# Reading an antibody interface on a STAS protein

The target is the sulfate transporter/antisigma-factor antagonist STAS from Rhodospirillales, possibly a single domain of it.

Target sequence: MGQDEIGDLGIIHLDGAQTLRTADETYSKLREEGGRYAVLEIDCLGVTEVDLSFIQMLIAARTRARSMGRTLRLAHPASGALLEALERGGFLTGIPDQATDQAFWLQPEKA

Starting antibody Fv: VH: QVQLKESGPGLVAPSQSLSITCTVSGFFIKFQDFHWVRQPPGKGLEWLGVIDFEGDKYYNSALMSRVSISKDNSKSQVFLKMKSLQTDDTAMYYCARIDFLGGNLEPSFAYWGQGTSVTVSS VL: QAVVTQESALTTSPGETVTLTCRSSTGAVTTSNYANWVQEKPDHLFTGLIGGTSNRLPGVPARFSGSLIGDKAALTITGAQTEDEAIYFCALWYGNRAVFGGGTKLTVL

Computed backbone of the complex, before any changes:
Amino acid sequence: MGQDEIGDLGIIHLDGAQTLRTADETYSKLREEGGRYAVLEIDCLGVTEVDLSFIQMLIAARTRARSMGRTLRLAHPASGALLEALERGGFLTGIPDQATDQAFWLQPEKA
Amino acid sequence: QVQLKESGPGLVAPSQSLSITCTVSGFFIKFQDFHWVRQPPGKGLEWLGVIDFEGDKYYNSALMSRVSISKDNSKSQVFLKMKSLQTDDTAMYYCARIDFLGGNLEPSFAYWGQGTSVTVSS
Amino acid sequence: QAVVTQESALTTSPGETVTLTCRSSTGAVTTSNYANWVQEKPDHLFTGLIGGTSNRLPGVPARFSGSLIGDKAALTITGAQTEDEAIYFCALWYGNRAVFGGGTKLTVL
Repeated sequence: MGQDEIGDLGIIHLDGAQTLRTADETYSKLREEGGRYAVLEIDCLGVTEVDLSFIQMLIAARTRARSMGRTLRLAHPASGALLEALERGGFLTGIPDQATDQAFWLQPEKA
Repeated sequence: QVQLKESGPGLVAPSQSLSITCTVSGFFIKFQDFHWVRQPPGKGLEWLGVIDFEGDKYYNSALMSRVSISKDNSKSQVFLKMKSLQTDDTAMYYCARIDFLGGNLEPSFAYWGQGTSVTVSS
Repeated sequence: QAVVTQESALTTSPGETVTLTCRSSTGAVTTSNYANWVQEKPDHLFTGLIGGTSNRLPGVPARFSGSLIGDKAALTITGAQTEDEAIYFCALWYGNRAVFGGGTKLTVL
């Protein structure tokens, strides 16, 4: 069938260490699947190790999805290794009215 | 902590080429956009170009025949090359990193290097 | 190529509100121009303040805000302080390319 059909929702489950060593492969997967779905959800519950490259990779993948009129979001609020890395990296700091986009990571209203 | 540092030749003769290296520490450059900007003495900022996180390059249309930008992810380095320099290419040269902010992921000039001075003189 | 125009100089006093503007030669500034504001202090020290029209960068004091006012992008400093004396550049995107304004010298007396 032609490529003019776009799925509504895709889900990618990430597991294990998500670091610079794995970032290119993970980004390629998110980039490819982001083109197939109106919404791509990334499930990070199985992720056990996170460095700055993973956070930067997710932001890049989200930026590309946005440029294509698509949505990339987390399946769950950040927790565990991801939350700790976000806190260490300063991605969650600042006055609530600043443009830090904490809602993407913490999802207080996702239900 | 994030730091950008430009390194260049300082003095260049007219008609020669310029190479400037932006060395980045504190993060991996693979997923980041980097811009080059210059400031002639006593003047404002002139945007030179960008290499984006996909590796695509865009240049100031007035300079695009003379400017090229590249990077080496493994060395955390971004490069500016300019050819056919003239005295009006004398400037401070800066690399800058873009952060994408807000719910719409909008570009922001978040981090700037200290700049490197280039003088084009005989 | 587009020309981005700013006031050459403005003077304000501590505690006052001042607004700097950024105009595009191609028409009204919109959110698609991703207006940025960058501060230059002595010894060529550049600091990003605002990106994407209104997004304040981390660590930037809350007195700095960005907006669109009429056909222009604007940087408003609410309650200016003496350390805000600096040159302020705006930058506008046109597609994948950016263009800087000429800069506004803000004096705080």

The site is largely helical. Nonpolar target residues such as Leu20, Ala23, Met57 and Ala60 lie among charged ones, including Asp24, Arg31 and Arg66. The heavy-chain CDRs make most of the starting contacts, while light-chain Arg56 reaches the target's loop residue Asp97.

Numbering runs sequentially along each chain, without an antibody numbering scheme. All structures and binding changes here are computed, not measured. Each candidate is built from, and compared with, the best design so far, called the working design.

## 1. Heavy-chain p.Lys30Tyr and p.Phe31Thr

These CDR-H1 mutations greatly loosen the predicted grip, and no reliable pose emerges. Originally, Lys30 forms a salt bridge with target Asp24, and Phe31 rests against target Ala23, Tyr27, Gln56, Met57 and Ala60. Tyrosine lacks the charge and threonine the broad ring, so either could be responsible.

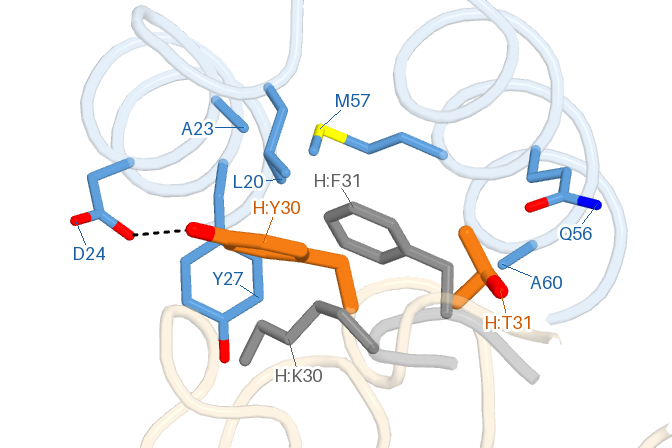
Heavy-chain p.Lys30Tyr and p.Phe31Thr near target Asp24, Tyr27 and Met57, with old side chains gray, new ones orange and target residues blue. Throughout, dashed lines are the polar contacts of just the one model drawn; a bond that most other predictions lack is treated as absent in the text.

## 2. Heavy-chain p.Leu101Arg

Following this CDR-H3 mutation, predicted binding is essentially unaltered. Leucine has no lasting target contact, and arginine only grazes target Gly90 and Phe91. The working design keeps leucine.

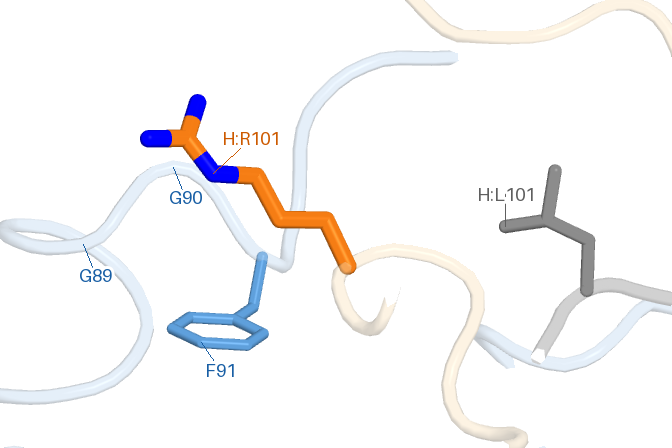
Heavy-chain p.Leu101Arg near target Gly90 and Phe91, with the old binder overlaid on the new pose.

## 3. Heavy-chain p.Gln32Thr and p.Glu54Asp

On this prediction, the pair would make binding weaker. Position 32 loses its faint touch on target Gln56. In CDR-H2, Asp54 keeps glutamate's hydrogen bond to target Tyr27 and salt bridge to Arg31. It trades packing on Tyr27 for packing and a salt bridge with Arg64. Heavy-chain Lys30, however, loses its bridge to target Asp24, which may outweigh that gain.

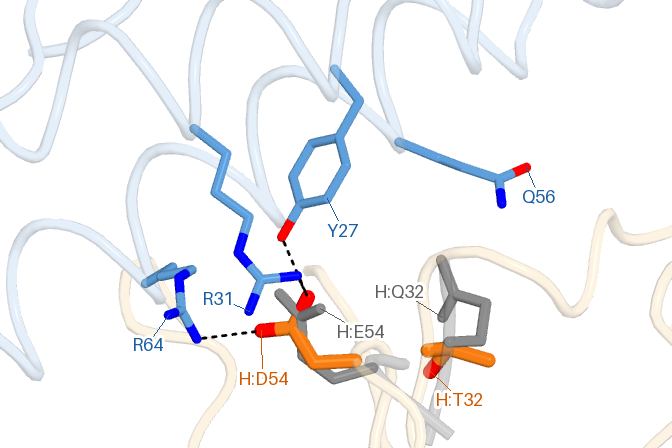
Heavy-chain p.Gln32Thr and p.Glu54Asp with target Tyr27, Arg31, Gln56 and Arg64.

## 4. Heavy-chain p.Phe28Asp

This CDR-H1 mutation sharply loosens the modelled grip. Phenylalanine packs against target Leu20 and Ser53, which aspartate hardly reaches. The pose shifts, forming contacts elsewhere but pulling heavy-chain Phe100 and Leu105 off target Thr63. A small, charged side chain apparently cannot replace the ring on this partly nonpolar patch.

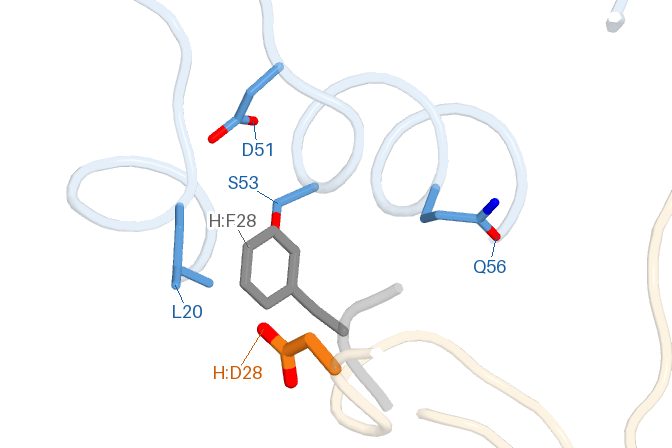
Heavy-chain p.Phe28Asp beside target Leu20 and Ser53.

## 5. Heavy-chain p.Phe31His and p.Asn104Tyr

Following these mutations, predicted binding is greatly reduced, with no dependable pose. Histidine puts a smaller, polar ring where phenylalanine covers target Ala23, Met57 and Ala60. Bulky tyrosine replaces the CDR-H3 asparagine that hydrogen-bonds to target Arg66. Either could disturb the fit.

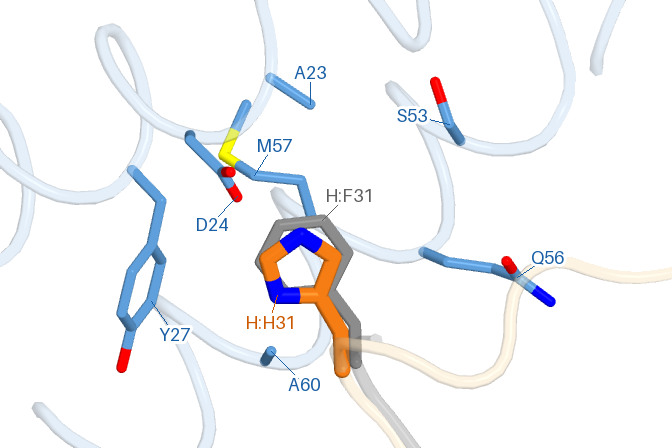
Heavy-chain p.Phe31His, overlaid on the earlier pose, near target Ala23, Tyr27, Met57 and Ala60.

## 6. Heavy-chain p.Arg97Tyr and p.Phe100Pro

These CDR-H3 mutations are predicted to make binding weaker. Neither residue at position 97 holds a target contact. Phe100 lies against target Thr63, whereas proline merely brushes Ile59 and Phe91. Heavy-chain Leu101 gains packing on target Phe91, but the lost ring or an altered loop shape may cost more.

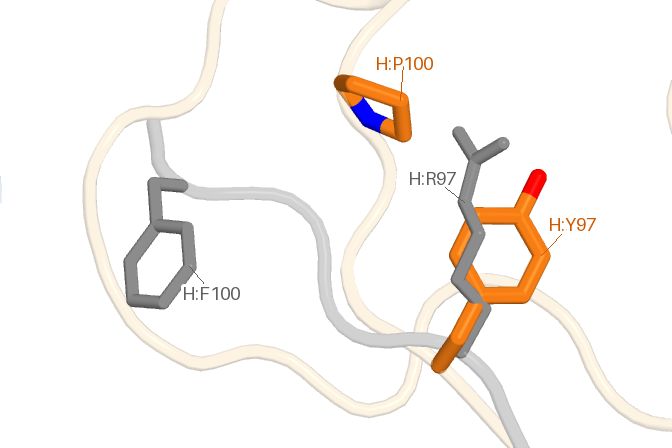
Heavy-chain p.Arg97Tyr and p.Phe100Pro, with the old binder overlaid on the new pose and no target residue close enough to draw.

## 7. Heavy-chain p.Leu101Ile

This mutation leaves the computed grip about as it was. Neither isomer engages the target steadily, consistent with a peripheral position. Leucine stays.

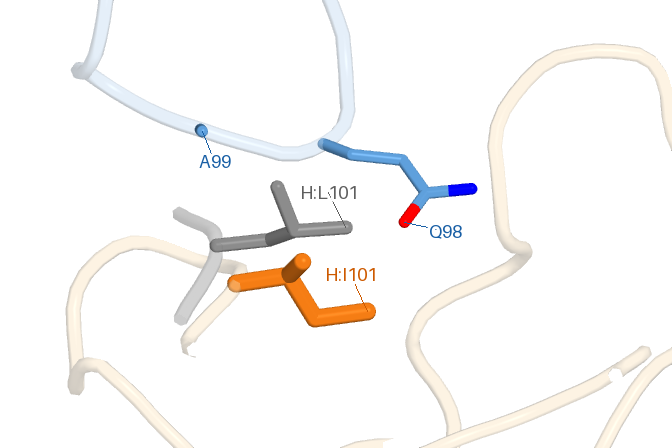
Heavy-chain p.Leu101Ile near target Gln98 and Ala99.

## 8. Heavy-chain p.Phe53Leu and light-chain p.Asn55Val

Following this pair, predicted binding is reduced. Heavy-chain Phe53 spans target Ala60 and Thr63, while leucine retains only Ala60. In CDR-L2, valine skims target Gln98, where asparagine has no stable contact. The smaller footprint at position 53 is a plausible cause, though it is not isolated.

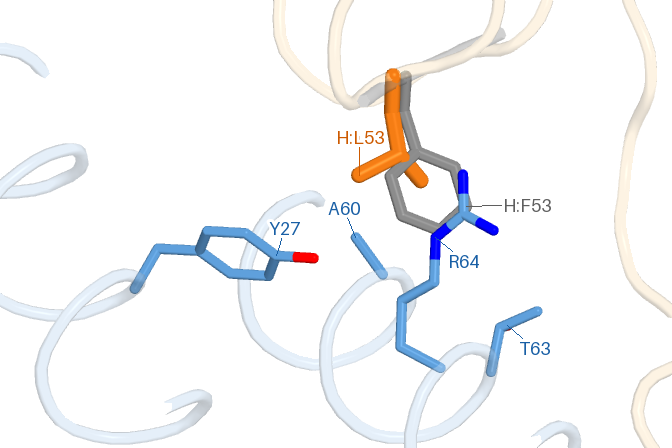
Heavy-chain p.Phe53Leu with target Tyr27, Ala60, Thr63 and Arg64.

## 9. Heavy-chain p.Phe31Tyr and p.Asn104Asp

On this prediction, these mutations would weaken binding. Tyr31 preserves the ring's packing and adds a hydrogen bond to target Asp24. Asp104 replaces asparagine's hydrogen bond and packing at target Arg66 with a salt bridge. The contacts do not readily explain the loss, although polar groups must shed water to bind and do not always repay that cost.

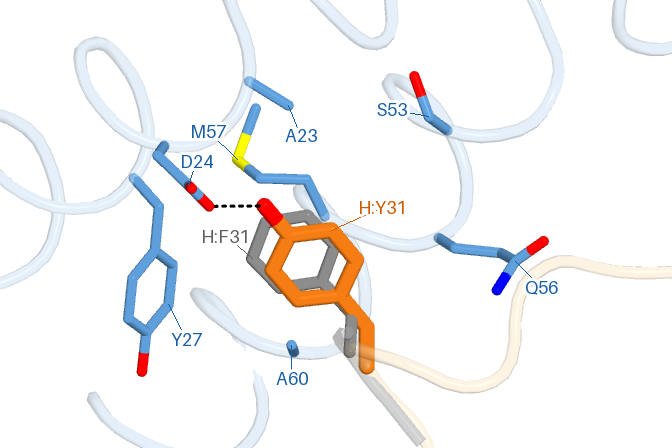
Heavy-chain p.Phe31Tyr near target Asp24, Tyr27 and Met57.

## 10. Heavy-chain p.Phe53Thr and p.Leu101Met

This pair loosens the predicted grip severely. Thr53 gives up the packing on target Ala60 and Thr63 and scarcely meets Tyr27. Met101 adds only a glancing contact with target Gln98. Because position 101 tolerates other substitutions, the missing ring is the likelier cause.

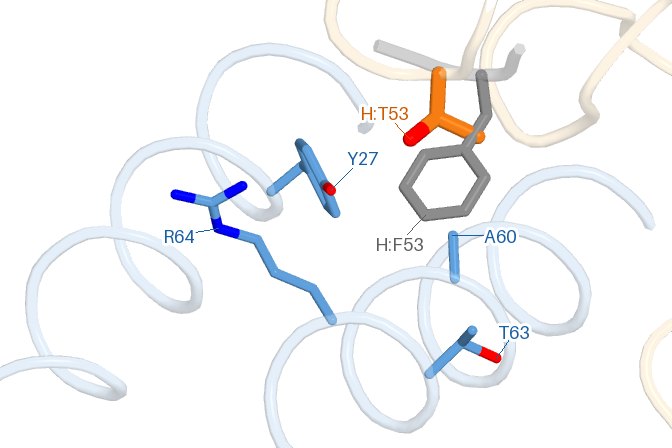
Heavy-chain p.Phe53Thr with target Tyr27, Ala60 and Thr63.

## 11. Heavy-chain p.Lys30Phe and p.Leu105Ile

Following these mutations, predicted binding is much reduced and the pose becomes uncertain. Phenylalanine cannot form the salt bridge to target Asp24. Isoleucine branches closer to the backbone than Leu105 and may fit differently against target Arg62 and Thr63. Their effects cannot be separated.

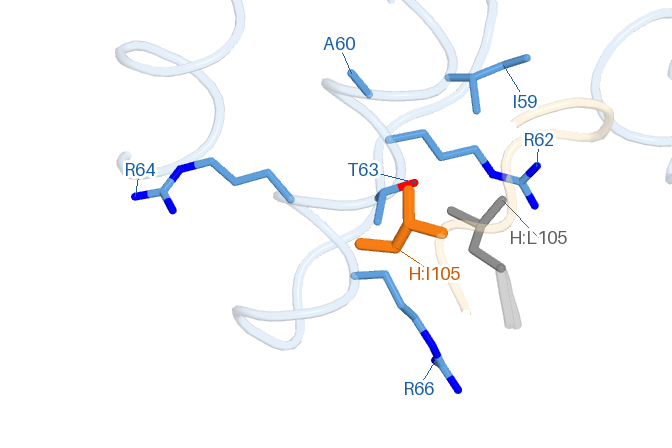
Heavy-chain p.Leu105Ile, overlaid on the earlier pose, near target Arg62, Thr63 and Arg66.

## 12. Heavy-chain p.Phe28Trp and p.Phe53Glu

These mutations are expected to make binding far weaker, and no trustworthy pose results. Tryptophan may crowd the space by target Leu20 and Ser53. Glutamate puts a charge where Phe53 covers target Ala60 and Thr63. Either mismatch might suffice.

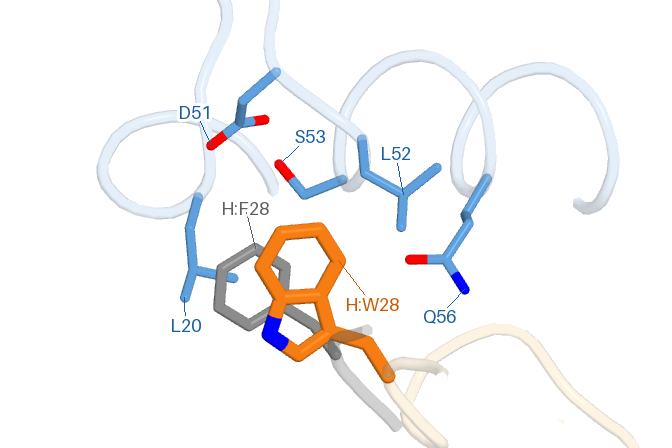
Heavy-chain p.Phe28Trp near target Leu20, Leu52 and Ser53.

## 13. Heavy-chain p.Glu54Asp and p.Phe100Tyr

This pair tightens the predicted grip and becomes the working design. Asp54 retains the contacts with target Tyr27 and Arg31 and adds a salt bridge to Arg64. Tyr100 still leans on target Thr63, and heavy-chain Phe27 gains packing on target Leu52. Asp54 also appears in the weaker candidate 3, so its partner mutation seems to matter, and neither change earns sole credit.

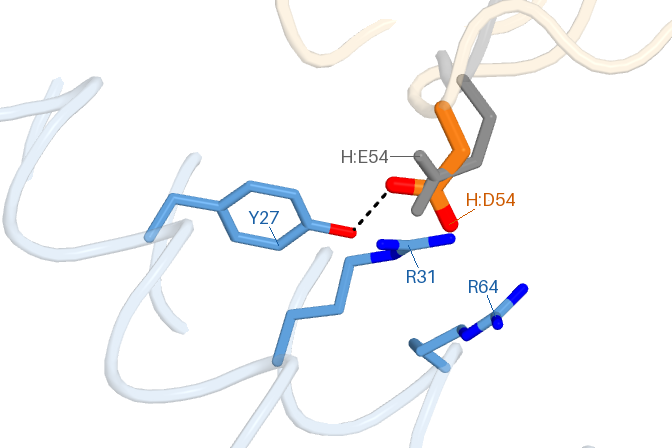
Heavy-chain p.Glu54Asp with target Tyr27, Arg31 and Arg64.

## 14. Heavy-chain p.Lys30Arg

Following this mutation, predicted binding is enhanced, and arginine joins the working design. Like lysine, it packs against target Asp24 and forms a salt bridge there. Its broad guanidinium group may engage the carboxylate better. Elsewhere, the heavy-chain Gly103 backbone gains a hydrogen bond to target Thr100.

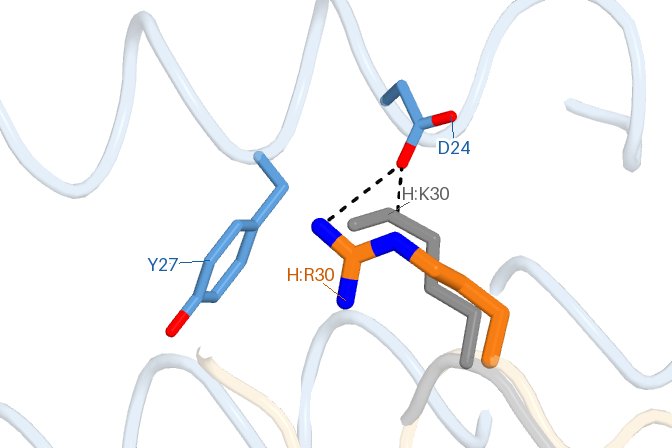
Heavy-chain p.Lys30Arg beside target Asp24 and Tyr27.

## 15. Heavy-chain p.Gly103Glu

On this prediction, the mutation would leave binding little different, so it is not retained. Glycine's backbone hydrogen bonds to target Arg62 and Thr100 give way to marginal contacts with Arg62 and Arg66. Light-chain Arg56 regains its starting salt bridge to target Asp97, absent in the working design, perhaps balancing the loss.

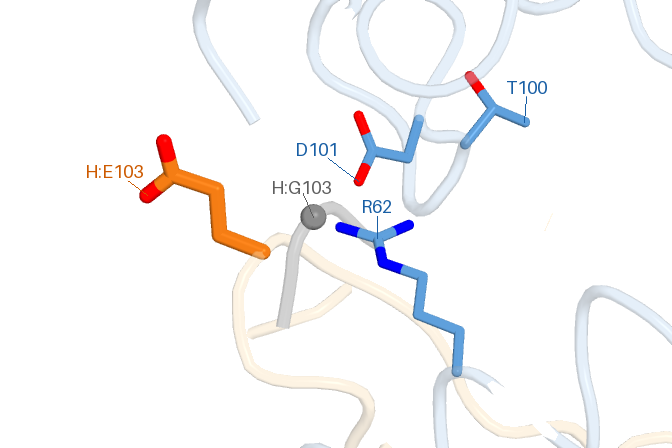
Heavy-chain p.Gly103Glu near target Arg62, Thr100 and Asp101.

## 16. Heavy-chain p.Gln32Ile and p.Gly103Glu

Together these tighten the modelled grip, and both enter the working design. Glu103 again gives up the backbone bonds, and the light-chain bridge to target Asp97 returns. Heavy-chain Asn104 loses a backbone hydrogen bond to target Arg66. Since Glu103 alone is neutral, the gain points to Ile32, at least in this pairing. The contacts do not show why: like glutamine, it only grazes target Gln56.

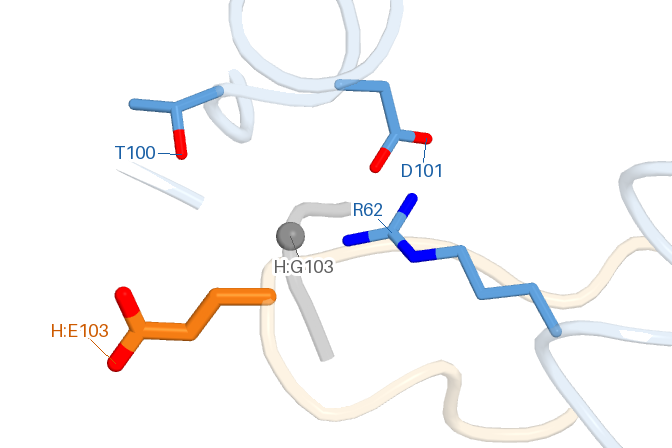
Heavy-chain p.Gly103Glu with target Arg62, Thr100 and Asp101.

## 17. Heavy-chain p.Asp54Leu and light-chain p.Arg56Asn

Following these mutations, predicted binding is reduced. Heavy-chain Leu54 packs against target Arg64 but forfeits the hydrogen bond to Tyr27 and salt bridge to Arg31. Light-chain Asn56 loses the bridge to target Asp97. Both remove complementary charges, so both may contribute.

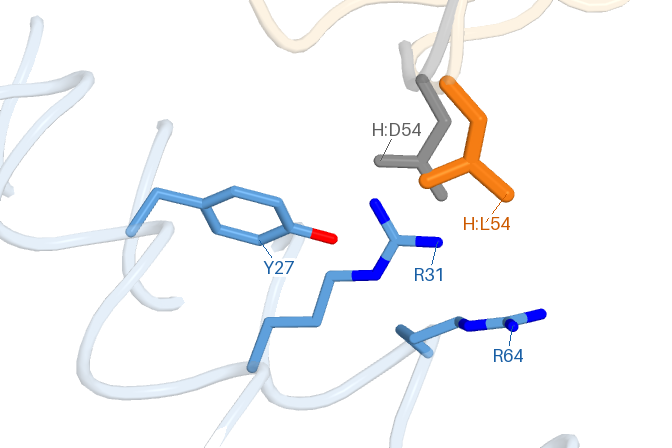
Heavy-chain p.Asp54Leu with target Tyr27, Arg31 and Arg64.

## The resulting design

Candidate 16 is the best overall, with a confidently modelled interface and far better predicted binding than the start. It carries heavy-chain p.Lys30Arg, p.Gln32Ile, p.Glu54Asp, p.Phe100Tyr and p.Gly103Glu.

Final sequence: VH: QVQLKESGPGLVAPSQSLSITCTVSGFFIRFIDFHWVRQPPGKGLEWLGVIDFDGDKYYNSALMSRVSISKDNSKSQVFLKMKSLQTDDTAMYYCARIDYLGENLEPSFAYWGQGTSVTVSS VL: QAVVTQESALTTSPGETVTLTCRSSTGAVTTSNYANWVQEKPDHLFTGLIGGTSNRLPGVPARFSGSLIGDKAALTITGAQTEDEAIYFCALWYGNRAVFGGGTKLTVL

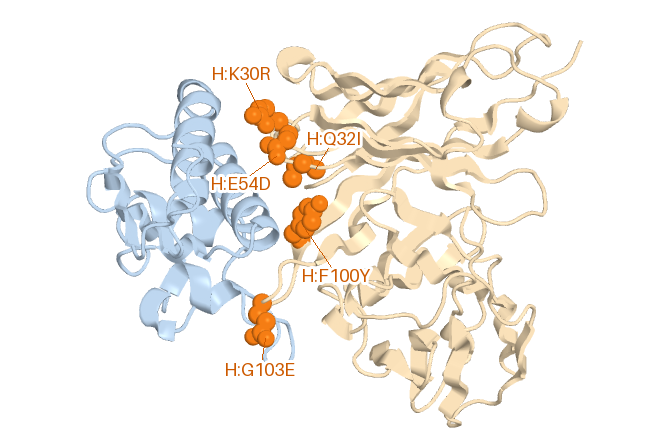
The final complex, with the target pale blue, the binder pale orange and the changed side chains as orange spheres.

## What this target asks of a binder

The predictions favor an aromatic heavy-chain core: Phe28 against target Leu20, Leu52 and Ser53; Phe31 over Ala23, Tyr27, Met57 and Ala60; and Phe53 across Tyr27, Ala60, Thr63 and Arg64. Heavy-chain Tyr100 and Leu105 add packing at target Thr63.

Around this core, they favor matched charges and hydrogen bonds. Heavy-chain Arg30 meets target Asp24, an acid at heavy-chain 54 meets target Tyr27 and Arg31, heavy-chain Asn104 meets target Arg66, and light-chain Arg56 meets target Asp97. Isoleucine is favored at heavy-chain 32 alongside Glu103, while position 101 appears tolerant.

The predictions argue against replacing the core phenylalanines, especially with small or charged residues, and against removing the paired charges. Apart from heavy-chain positions 28, 30 and 101, most of these preferences rest on paired mutations and remain tentative.